# Side-chain swaps in a minibinder against a Bacteroidota single-stranded DNA-binding protein

Target, single-stranded DNA-binding protein from Bacteroidota: MAGVNKVILIGNLGADPEVRHLQNGASVANFRIATSETYKDRQTGERREQTEWHNLVAWRGLAEITEKYLRKGSKVYVEGKLRTRQWQDKDGNTKYTTEIHLDELTMLDRPNDGGAAPQRASAPAAQGATAASGPADATMEDDDLPF

Starting binder: PLPDLDPDDPNFLEAFDNAMYDMWDALTQPGGDFEENAARYYSPEDLERFLRDMDAYERLRRQ

Structure prediction before any mutation:
Amino acid sequence: MAGVNKVILIGNLGADPEVRHLQNGASVANFRIATSETYKDRQTGERREQTEWHNLVAWRGLAEITEKYLRKGSKVYVEGKLRTRQWQDKDGNTKYTTEIHLDELTMLDRPNDGGAAPQRASAPAAQGATAASGPADATMEDDDLPF
Amino acid sequence: PLPDLDPDDPNFLEAFDNAMYDMWDALTQPGGDFEENAARYYSPEDLERFLRDMDAYERLRRQ
């Protein structure tokens, strides 16, 4: 083998993942993440942002994590390999699709950040922890430590 | 059809990477859902071997 095929990305899911289960129990997930970068327009000098979309494929354990924990907007770190498949559409035209087959996936958001329970996304932590201090009214200066 | 792979083969990891790609390519062919496409290209025995090889693949990658 001559060469390296390695992709490393951090990005956000554009939609809830599609996950399928085969008869043998194998799980496979297909989803897209977006990455963005800022650059300067060569003609005008103005700062611009460009977003790239990446098609990802995950098998078995990674697919199960995807199904269980990832939603639209979830932020992930991924590693994988680029693979391009050729196929024919119904009109006979040759099409090419490039996908990243994942080797690693790490969630960079909390598991429930996907909004399955939106009422808990931020408030419960504040409410439950009301940390040493109690509710927002309080700028609470508790006894020994206002903070 | 699924290649008959040996996890002890030095090339096993690369070969199984290719097998996963080939299966994804087969599953995504137009004109069928995943189950129909799987049945067109793979026997039930092939699919069982795919899972066993995937378990071996995941173990070897951790090591």
């Amino acid at each position: 083998m001559a060469g390296v095929n390695k992709v490393i990305l951090i990005g956000n899911l554009g939609a809830d993942p599609e996950v399928r289960h085969l008869q043998n129990g194998a799980s496979v997930a297909n989803f897209r993440i977006a990455t963005s970068e800022t650059y300067k327009d060569r003609q005008t000098g103005e700062r611009r942002e460009q977003t790239e979309w990446h098609n990802l494929v995950a098998w078995r354990g990674l697919a199960e994590i995807t199904e269980k924990y990832l939603r639209k907007g979830s932020k992930v770190y991924v590693e994988g390999k680029l693979r391009t498949r050729q196929w024919q559409d119904k009109d006979g035209n040759t099409k090419y699709t490039t996908e990243i087959h994942l080797d690693e996936l790490t969630m960079l958001d909390r598991p429930n950040d996907g909004g399955a329970a939106p009422q808990r996304a931020s408030a419960p932590a504040a409410q439950g922890a009301t940390a040493a201090s109690g509710p927002a009214d309080a700028t609470m200066e508790d006894d020994d430590l206002p903070f | 059809p699924l290649p008959d792979l040996d996890p002890d083969d030095p090339n096993f990891l690369e070969a199984f990477d290719n097998a996963m790609y080939d299966m994804w390519d087969a599953l995504t062919q137009p004109g069928g859902d995943f189950e129909e496409n799987a049945a067109r290209y793979y026997s039930p025995e092939d699919l069982e071997r795919f899972l066993r090889d995937m378990d071996a693949y995941e173990r070897l990658r951790r090591q």

All structures and outcomes here are a structure prediction model's assessment of the interface, not laboratory measurements.

## Around target Arg83, Trp59 and Leu22

Trial 1, N18D, ranks level with the starting design, which remains the running best. On binder helix 1, Asn18's hydrogen bond to target Arg83 becomes a salt bridge from Asp18. The charge pair may offer little extra because it must compete with water.

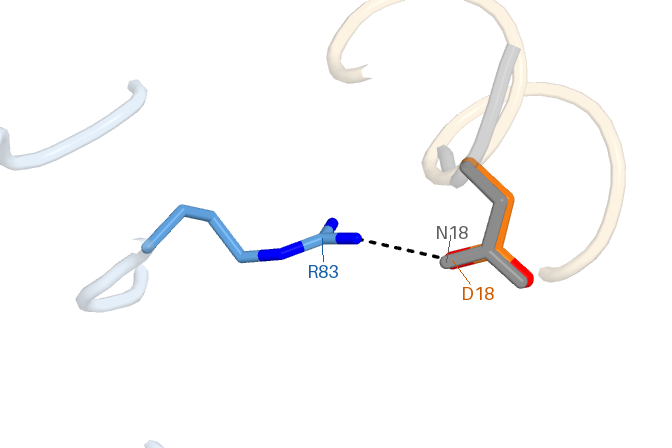
N18D beside target Arg83, with the old side chain in gray, the new one in orange and target residues in blue. These views use one predicted model apiece and draw its polar contacts as dashes; the text goes by what most predictions agree on, which may be fewer bonds.

Trial 2, M20G+E35D+N37T+L51N, is a large predicted loss. Gly20 all but gives up methionine's packing on target Trp59, and Asn51 on helix 3 loses leucine's contact with target Ala26. On helix 2, Asp35 trades contacts with target Leu22 and Gln23 for a salt bridge to target Arg20, while position 37 stays off the interface. Lost nonpolar packing is a plausible cause, though no swap is isolated.

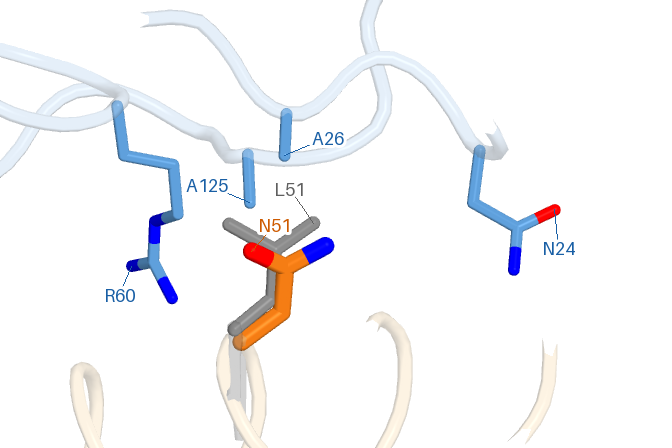
L51N with target Asn24, Ala26 and Arg60, the old binder overlaid on the new pose.

Trial 3, M20R, is a better predicted binder and becomes the running best. Like methionine, the binder's Arg20 packs on target Trp59, but it also hydrogen-bonds to the backbone of target Leu102 and forms a salt bridge with target Asp103. A long chain with a charged tip seems to suit this junction of aromatic and acidic surface, despite target Lys81 nearby.

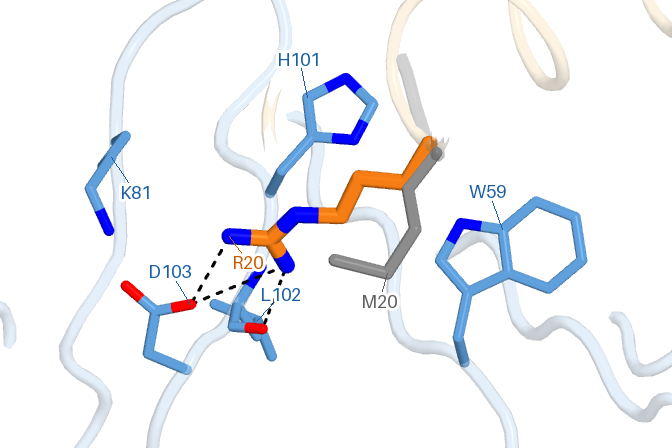
M20R among target Trp59, Lys81, His101, Leu102 and Asp103.

Trial 4, E35N+L51F, scores above the running best, and both swaps are carried forward. Phe51 keeps leucine's contacts with target Asn24, Ala26 and Arg60 and extends to Leu22 and Trp59, suggesting that the ring fills the space more completely. Asn35 retains glutamate's hydrogen bond to the backbone of target Gln23 and adds one to that of His21. Either swap could account for the gain.

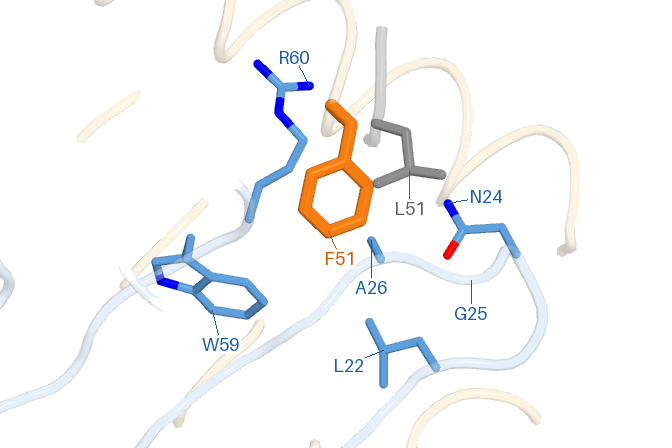
L51F with target Leu22, Asn24, Ala26, Trp59 and Arg60.

## Helix 1 and the neighboring helix 3 positions

Trial 5, R20M+Y21M+L27F+T28D, ranks much lower. Met20 packs on target Trp59 but gives up the bonds to Leu102 and Asp103, undoing trial 3. Met21 keeps tyrosine's contact with target Arg83 but loses His101, and Phe27 touches the same residues as leucine. Asp28 replaces threonine's hydrogen bond to target Arg85 with a salt bridge, but sits near the like-charged target Glu99.

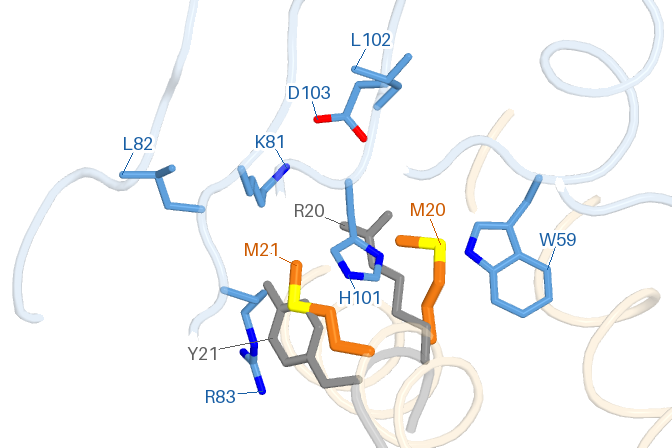
R20M+Y21M with target Trp59, Lys81, Arg83, His101 and Asp103.

Trial 6, D17W+E48S, is a poorer predicted binder. Trp17 packs on target Lys81 and His101 but cannot make aspartate's salt bridge to Lys81, and the binder's Tyr57 loses its hydrogen bond to that lysine. Glu48 on helix 3 only grazes target Asn24, and Ser48 has no stable contact, so position 17 is the likelier cause.

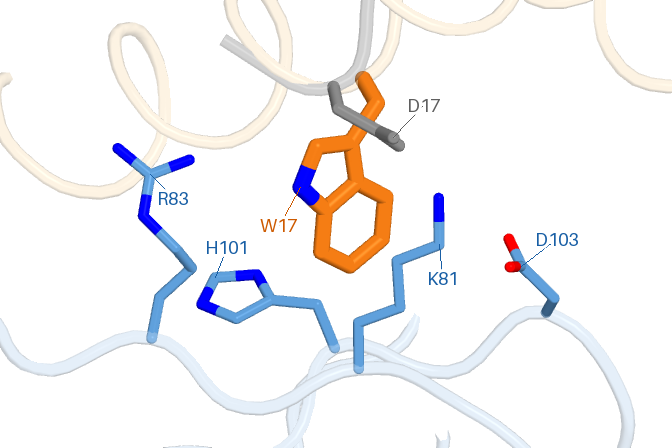
D17W beside target Lys81, Arg83 and His101.

Trial 7, E48A, leaves the ranking essentially unchanged and is not kept. Alanine drops the marginal contact with target Asn24. The glutamate appears dispensable, which supports attributing the previous loss to D17W.

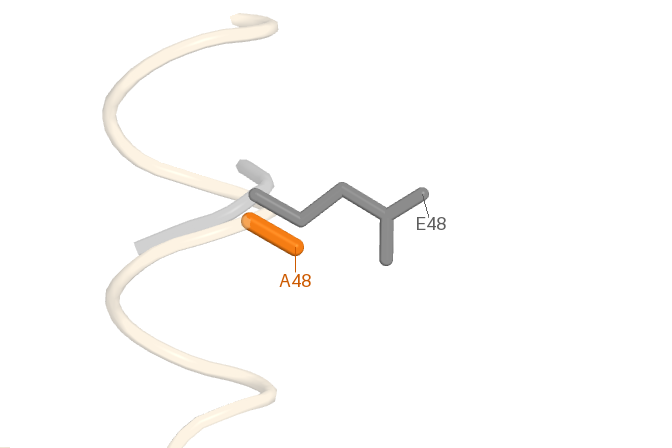
E48A, with no target residue near enough to be drawn.

Trial 8, R20H+F34Y+M54Y+E58D, scores far below the running best. His20 touches target Trp59 but is apparently too short to make arginine's bonds to Leu102 and Asp103. Tyr34 keeps phenylalanine's packing on target Arg20 and Val28, Tyr54 adds target Arg60 to methionine's Trp59 contact, and Asp58 loses a faint contact with Arg60. Position 20 shows the clearest damage, but the added hydroxyls or bulk may also matter.

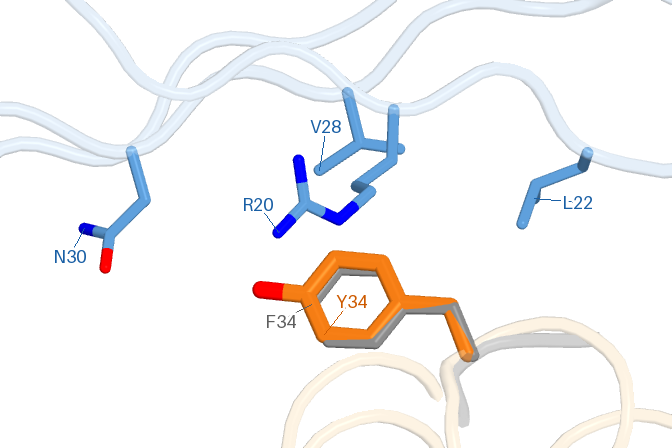
F34Y with target Arg20, Leu22, Val28 and Asn30.

Trial 9, R20S+D25G+L47N+R61S, is a much poorer predicted binder. The model cannot place it reliably, so only the former contacts are informative. The swaps remove three of the binder's salt bridges: Arg20 to target Asp103, Asp25 to target Arg83, and Arg61 on helix 3 to target Glu104. Leu47 has little contact to lose, while glycine at 25 may also destabilize helix 1.

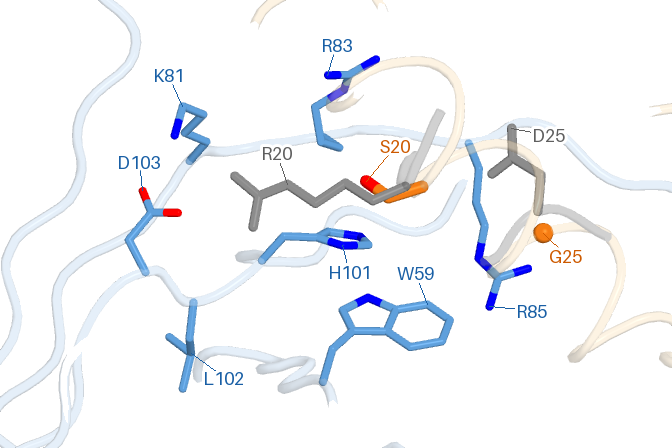
R20S+D25G with target Trp59, Arg83, Arg85 and Asp103.

Trial 10, D17Y+P30Y, brings a large predicted loss. Tyr17 packs on target Lys81 without the salt bridge, echoing the tryptophan in trial 6. In the loop after helix 1, Tyr30 abandons proline's packing on target Trp87 and only brushes target Lys90. Losing proline's rigidity could add to the cost.

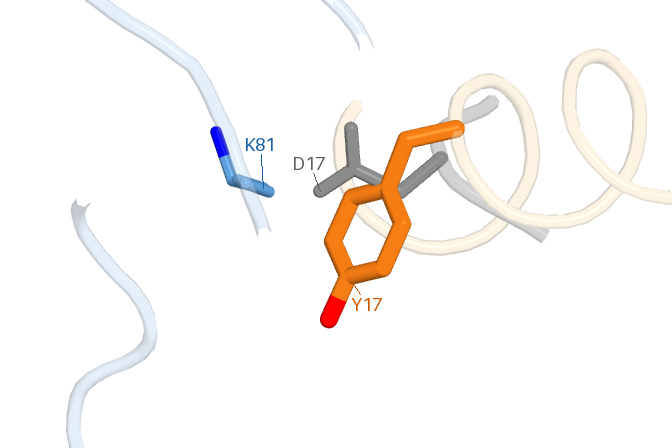
D17Y beside target Lys81.

## Contacts from target Leu22 to Glu104

Trial 11, T28A+N35Y+F50K+R61K, ranks far lower, and its docking is too uncertain to interpret. Ala28 cannot make threonine's hydrogen bond to target Arg85, and Tyr35 replaces the amide that bonds to the backbone of target His21 and Gln23. Lys50 puts a charge where phenylalanine meets target Trp59. Lys61 keeps arginine's charge but offers fewer hydrogen-bond donors to target Asp103 and Glu104.

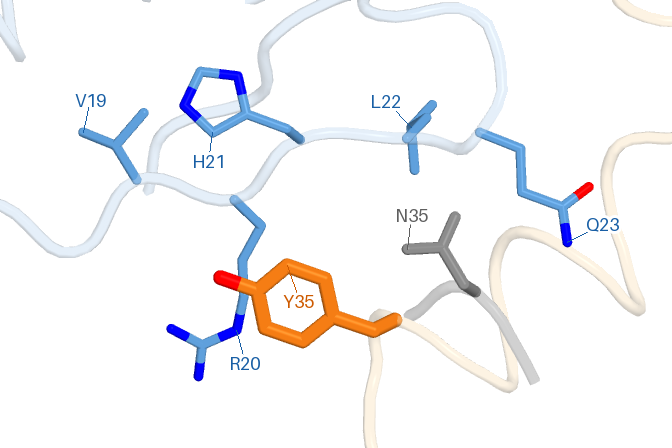
N35Y near target His21, Leu22 and Gln23, the variant overlaid on the earlier design's pose.

Trial 12, R61A, scores below the running best. Arg61 packs on target Asp103, hydrogen-bonds to its backbone and pairs with target Glu104, whereas alanine makes no lasting contact. Although helix 1 contacts also rearrange, this single swap indicates that the arginine contributes at the acidic patch.

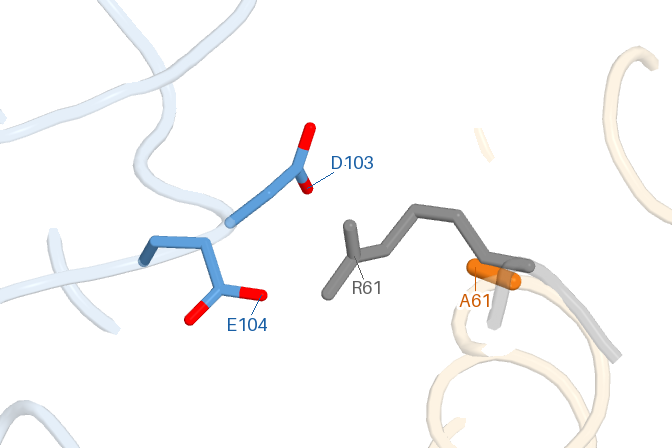
R61A beside target Asp103 and Glu104.

Trial 13, A15R+Y21L+L27H+R40K, is a predicted gain, and all four swaps enter the running best. Leu21 keeps tyrosine's packing on target Arg83 but loses His101, and His27 keeps leucine's contact with target Leu22 but loses Trp59. Positions 15 and 40 have no steady target contact before or after. Meanwhile, the binder's Asp17 shifts its salt bridge from target Lys81 to Arg83, adding packing and a backbone hydrogen bond there. The smaller residue at 21 may allow this, but the contacts do not establish the cause.

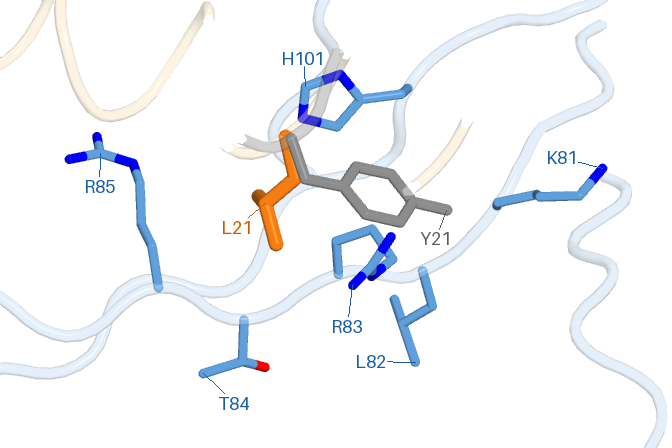
Y21L with target Lys81, Arg83, Arg85 and His101.

Trial 14, F50Y, scores far below the running best. Both rings pack on target Trp59, so the local contacts do not explain the size of the drop. The hydroxyl may be poorly accommodated and shift the binder, consistent with its Asp17 losing the salt bridge to target Arg83.

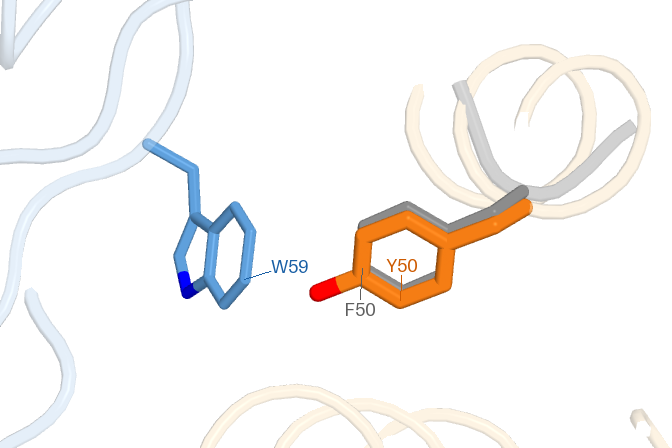
F50Y beside target Trp59.

Trial 15, M54P+R61Q, is a large predicted loss, with no trustworthy model of the complex. Proline replaces a methionine that packs on target Trp59 and Arg60, and probably distorts helix 3. Gln61 lacks the charge that pairs arginine with target Glu104.

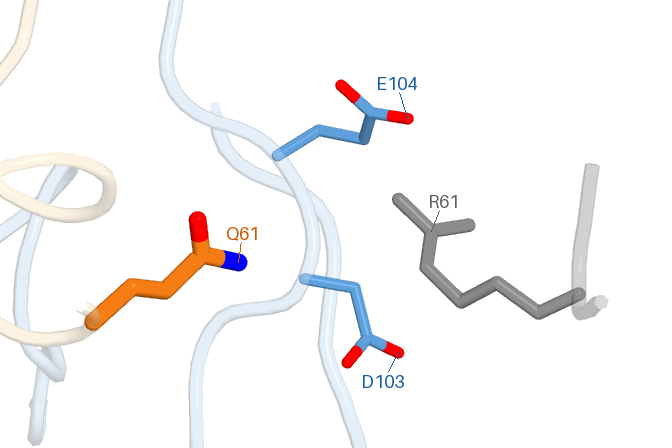
R61Q near target Asp103 and Glu104, the variant overlaid on the earlier design's pose.

## The aromatic contacts and the Lys81–Arg83 patch

Trial 16, W24F+L47M+F51R+D55E, ranks much lower. On helix 1, Phe24 keeps much of tryptophan's packing but loses target Asn30 and, lacking the indole NH, the hydrogen bond to target Glu99. Arg51 retains only target Asn24 from phenylalanine's broad contact surface. Met47 stays beside target Asn24, and Glu55 preserves aspartate's salt bridge to target Arg60, making the two aromatic positions the likelier sources of the loss.

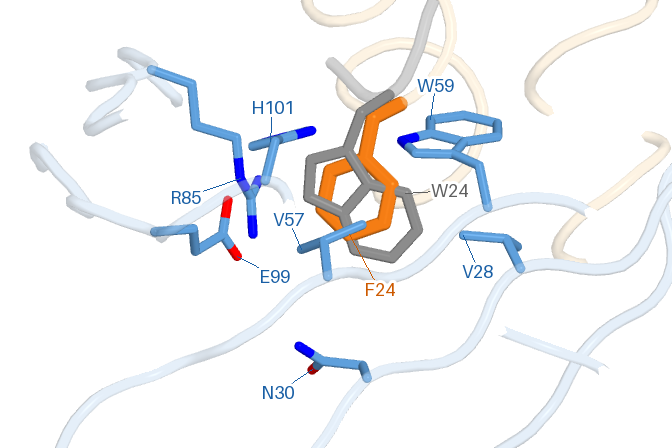
W24F among target Val28, Asn30, Val57, Trp59, Glu99 and His101.

Trial 17, D17K+H27N+F50Y+R61L, is a far poorer predicted binder, whose placement the model cannot resolve. Lys17 reverses the charge facing target Lys81 and Arg83, Asn27 removes the ring that touches target Leu22, and Leu61 cannot pair with target Glu104. F50Y, at target Trp59, is already costly alone.

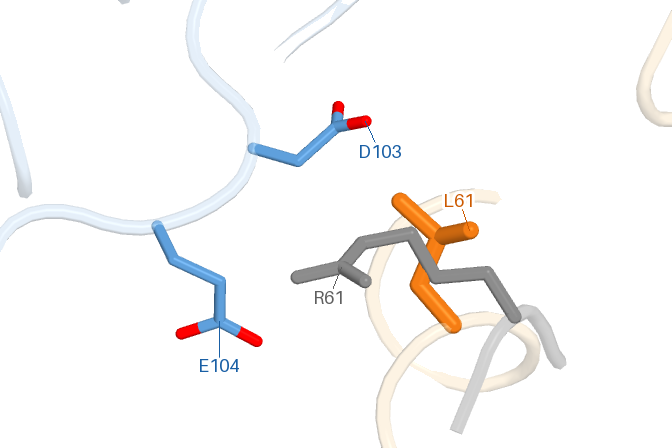
R61L near target Asp103 and Glu104, the variant overlaid on the earlier design's pose.

Trial 18, D17E, scores about the same as the running best and is not adopted. Glu17 keeps the backbone hydrogen bond to target Arg83 but moves the salt bridge from Arg83 to Lys81. Negative charge seems to matter more here than side-chain length.

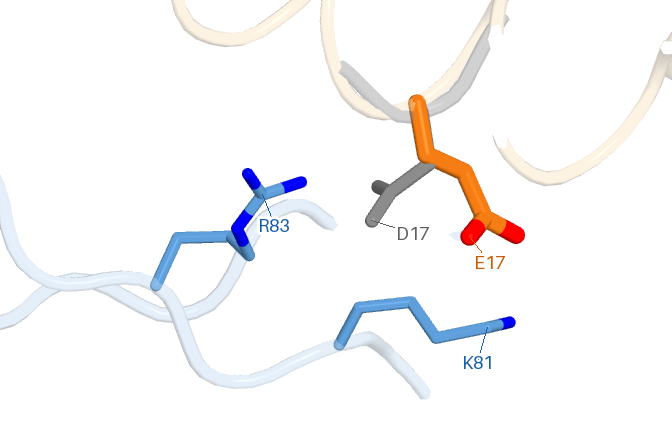
D17E with target Lys81 and Arg83.

## What the target wants from a binder

The best design overall comes from trial 13 and carries A15R+M20R+Y21L+L27H+E35N+R40K+L51F. It is a far better predicted binder than the start, and its interface is modelled with confidence.

Final binder: PLPDLDPDDPNFLERFDNARLDMWDAHTQPGGDFNENAAKYYSPEDLERFFRDMDAYERLRRQ

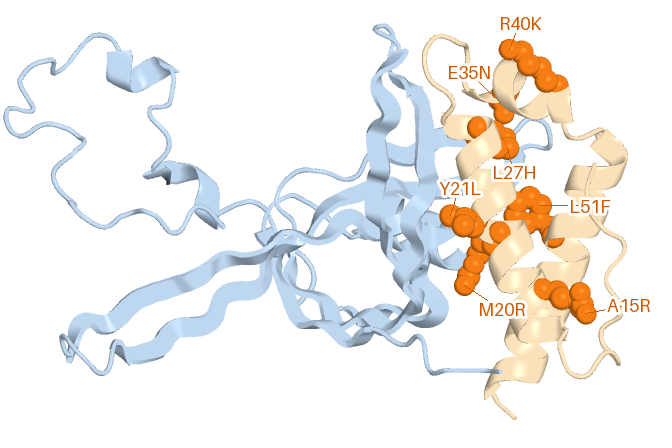
The final complex, with the target in pale blue, the binder in pale orange and side chains that differ from the start as orange spheres.

The predictions favor a nonpolar center around target Trp59, built from binder Met23, Trp24, Phe50, Phe51 and Met54. Trp24 also covers target Val28 and Val57 and donates a hydrogen bond to target Glu99, while Phe51 spans target Leu22 to Arg60. Phenylalanine is clearly preferred to tyrosine at 50. The evidence for 24, 51 and 54 comes from combined swaps, and 23 is untested.

Around that center, the predictions favor complementary charges. Arginines at binder positions 20 and 61 serve target Asp103 and Glu104, and each is supported by a single swap. An acid at 17, either aspartate or glutamate, suits target Lys81 and Arg83. The final model also pairs binder Asp25 with target Arg85 and binder Asp55 and Glu58 with target Arg60. At the edges, binder Asn35 bonds to the backbone of target His21 and Gln23, and binder Pro30 rests on target Trp87.

The predictions argue against a hydroxyl at binder position 50 and against giving up either arginine. Less directly, they disfavor aromatic or basic residues at 17, polar residues at 51, and glycine or proline within the contacting helices. An added salt bridge is not enough in itself: the one at position 18 brings no predicted gain.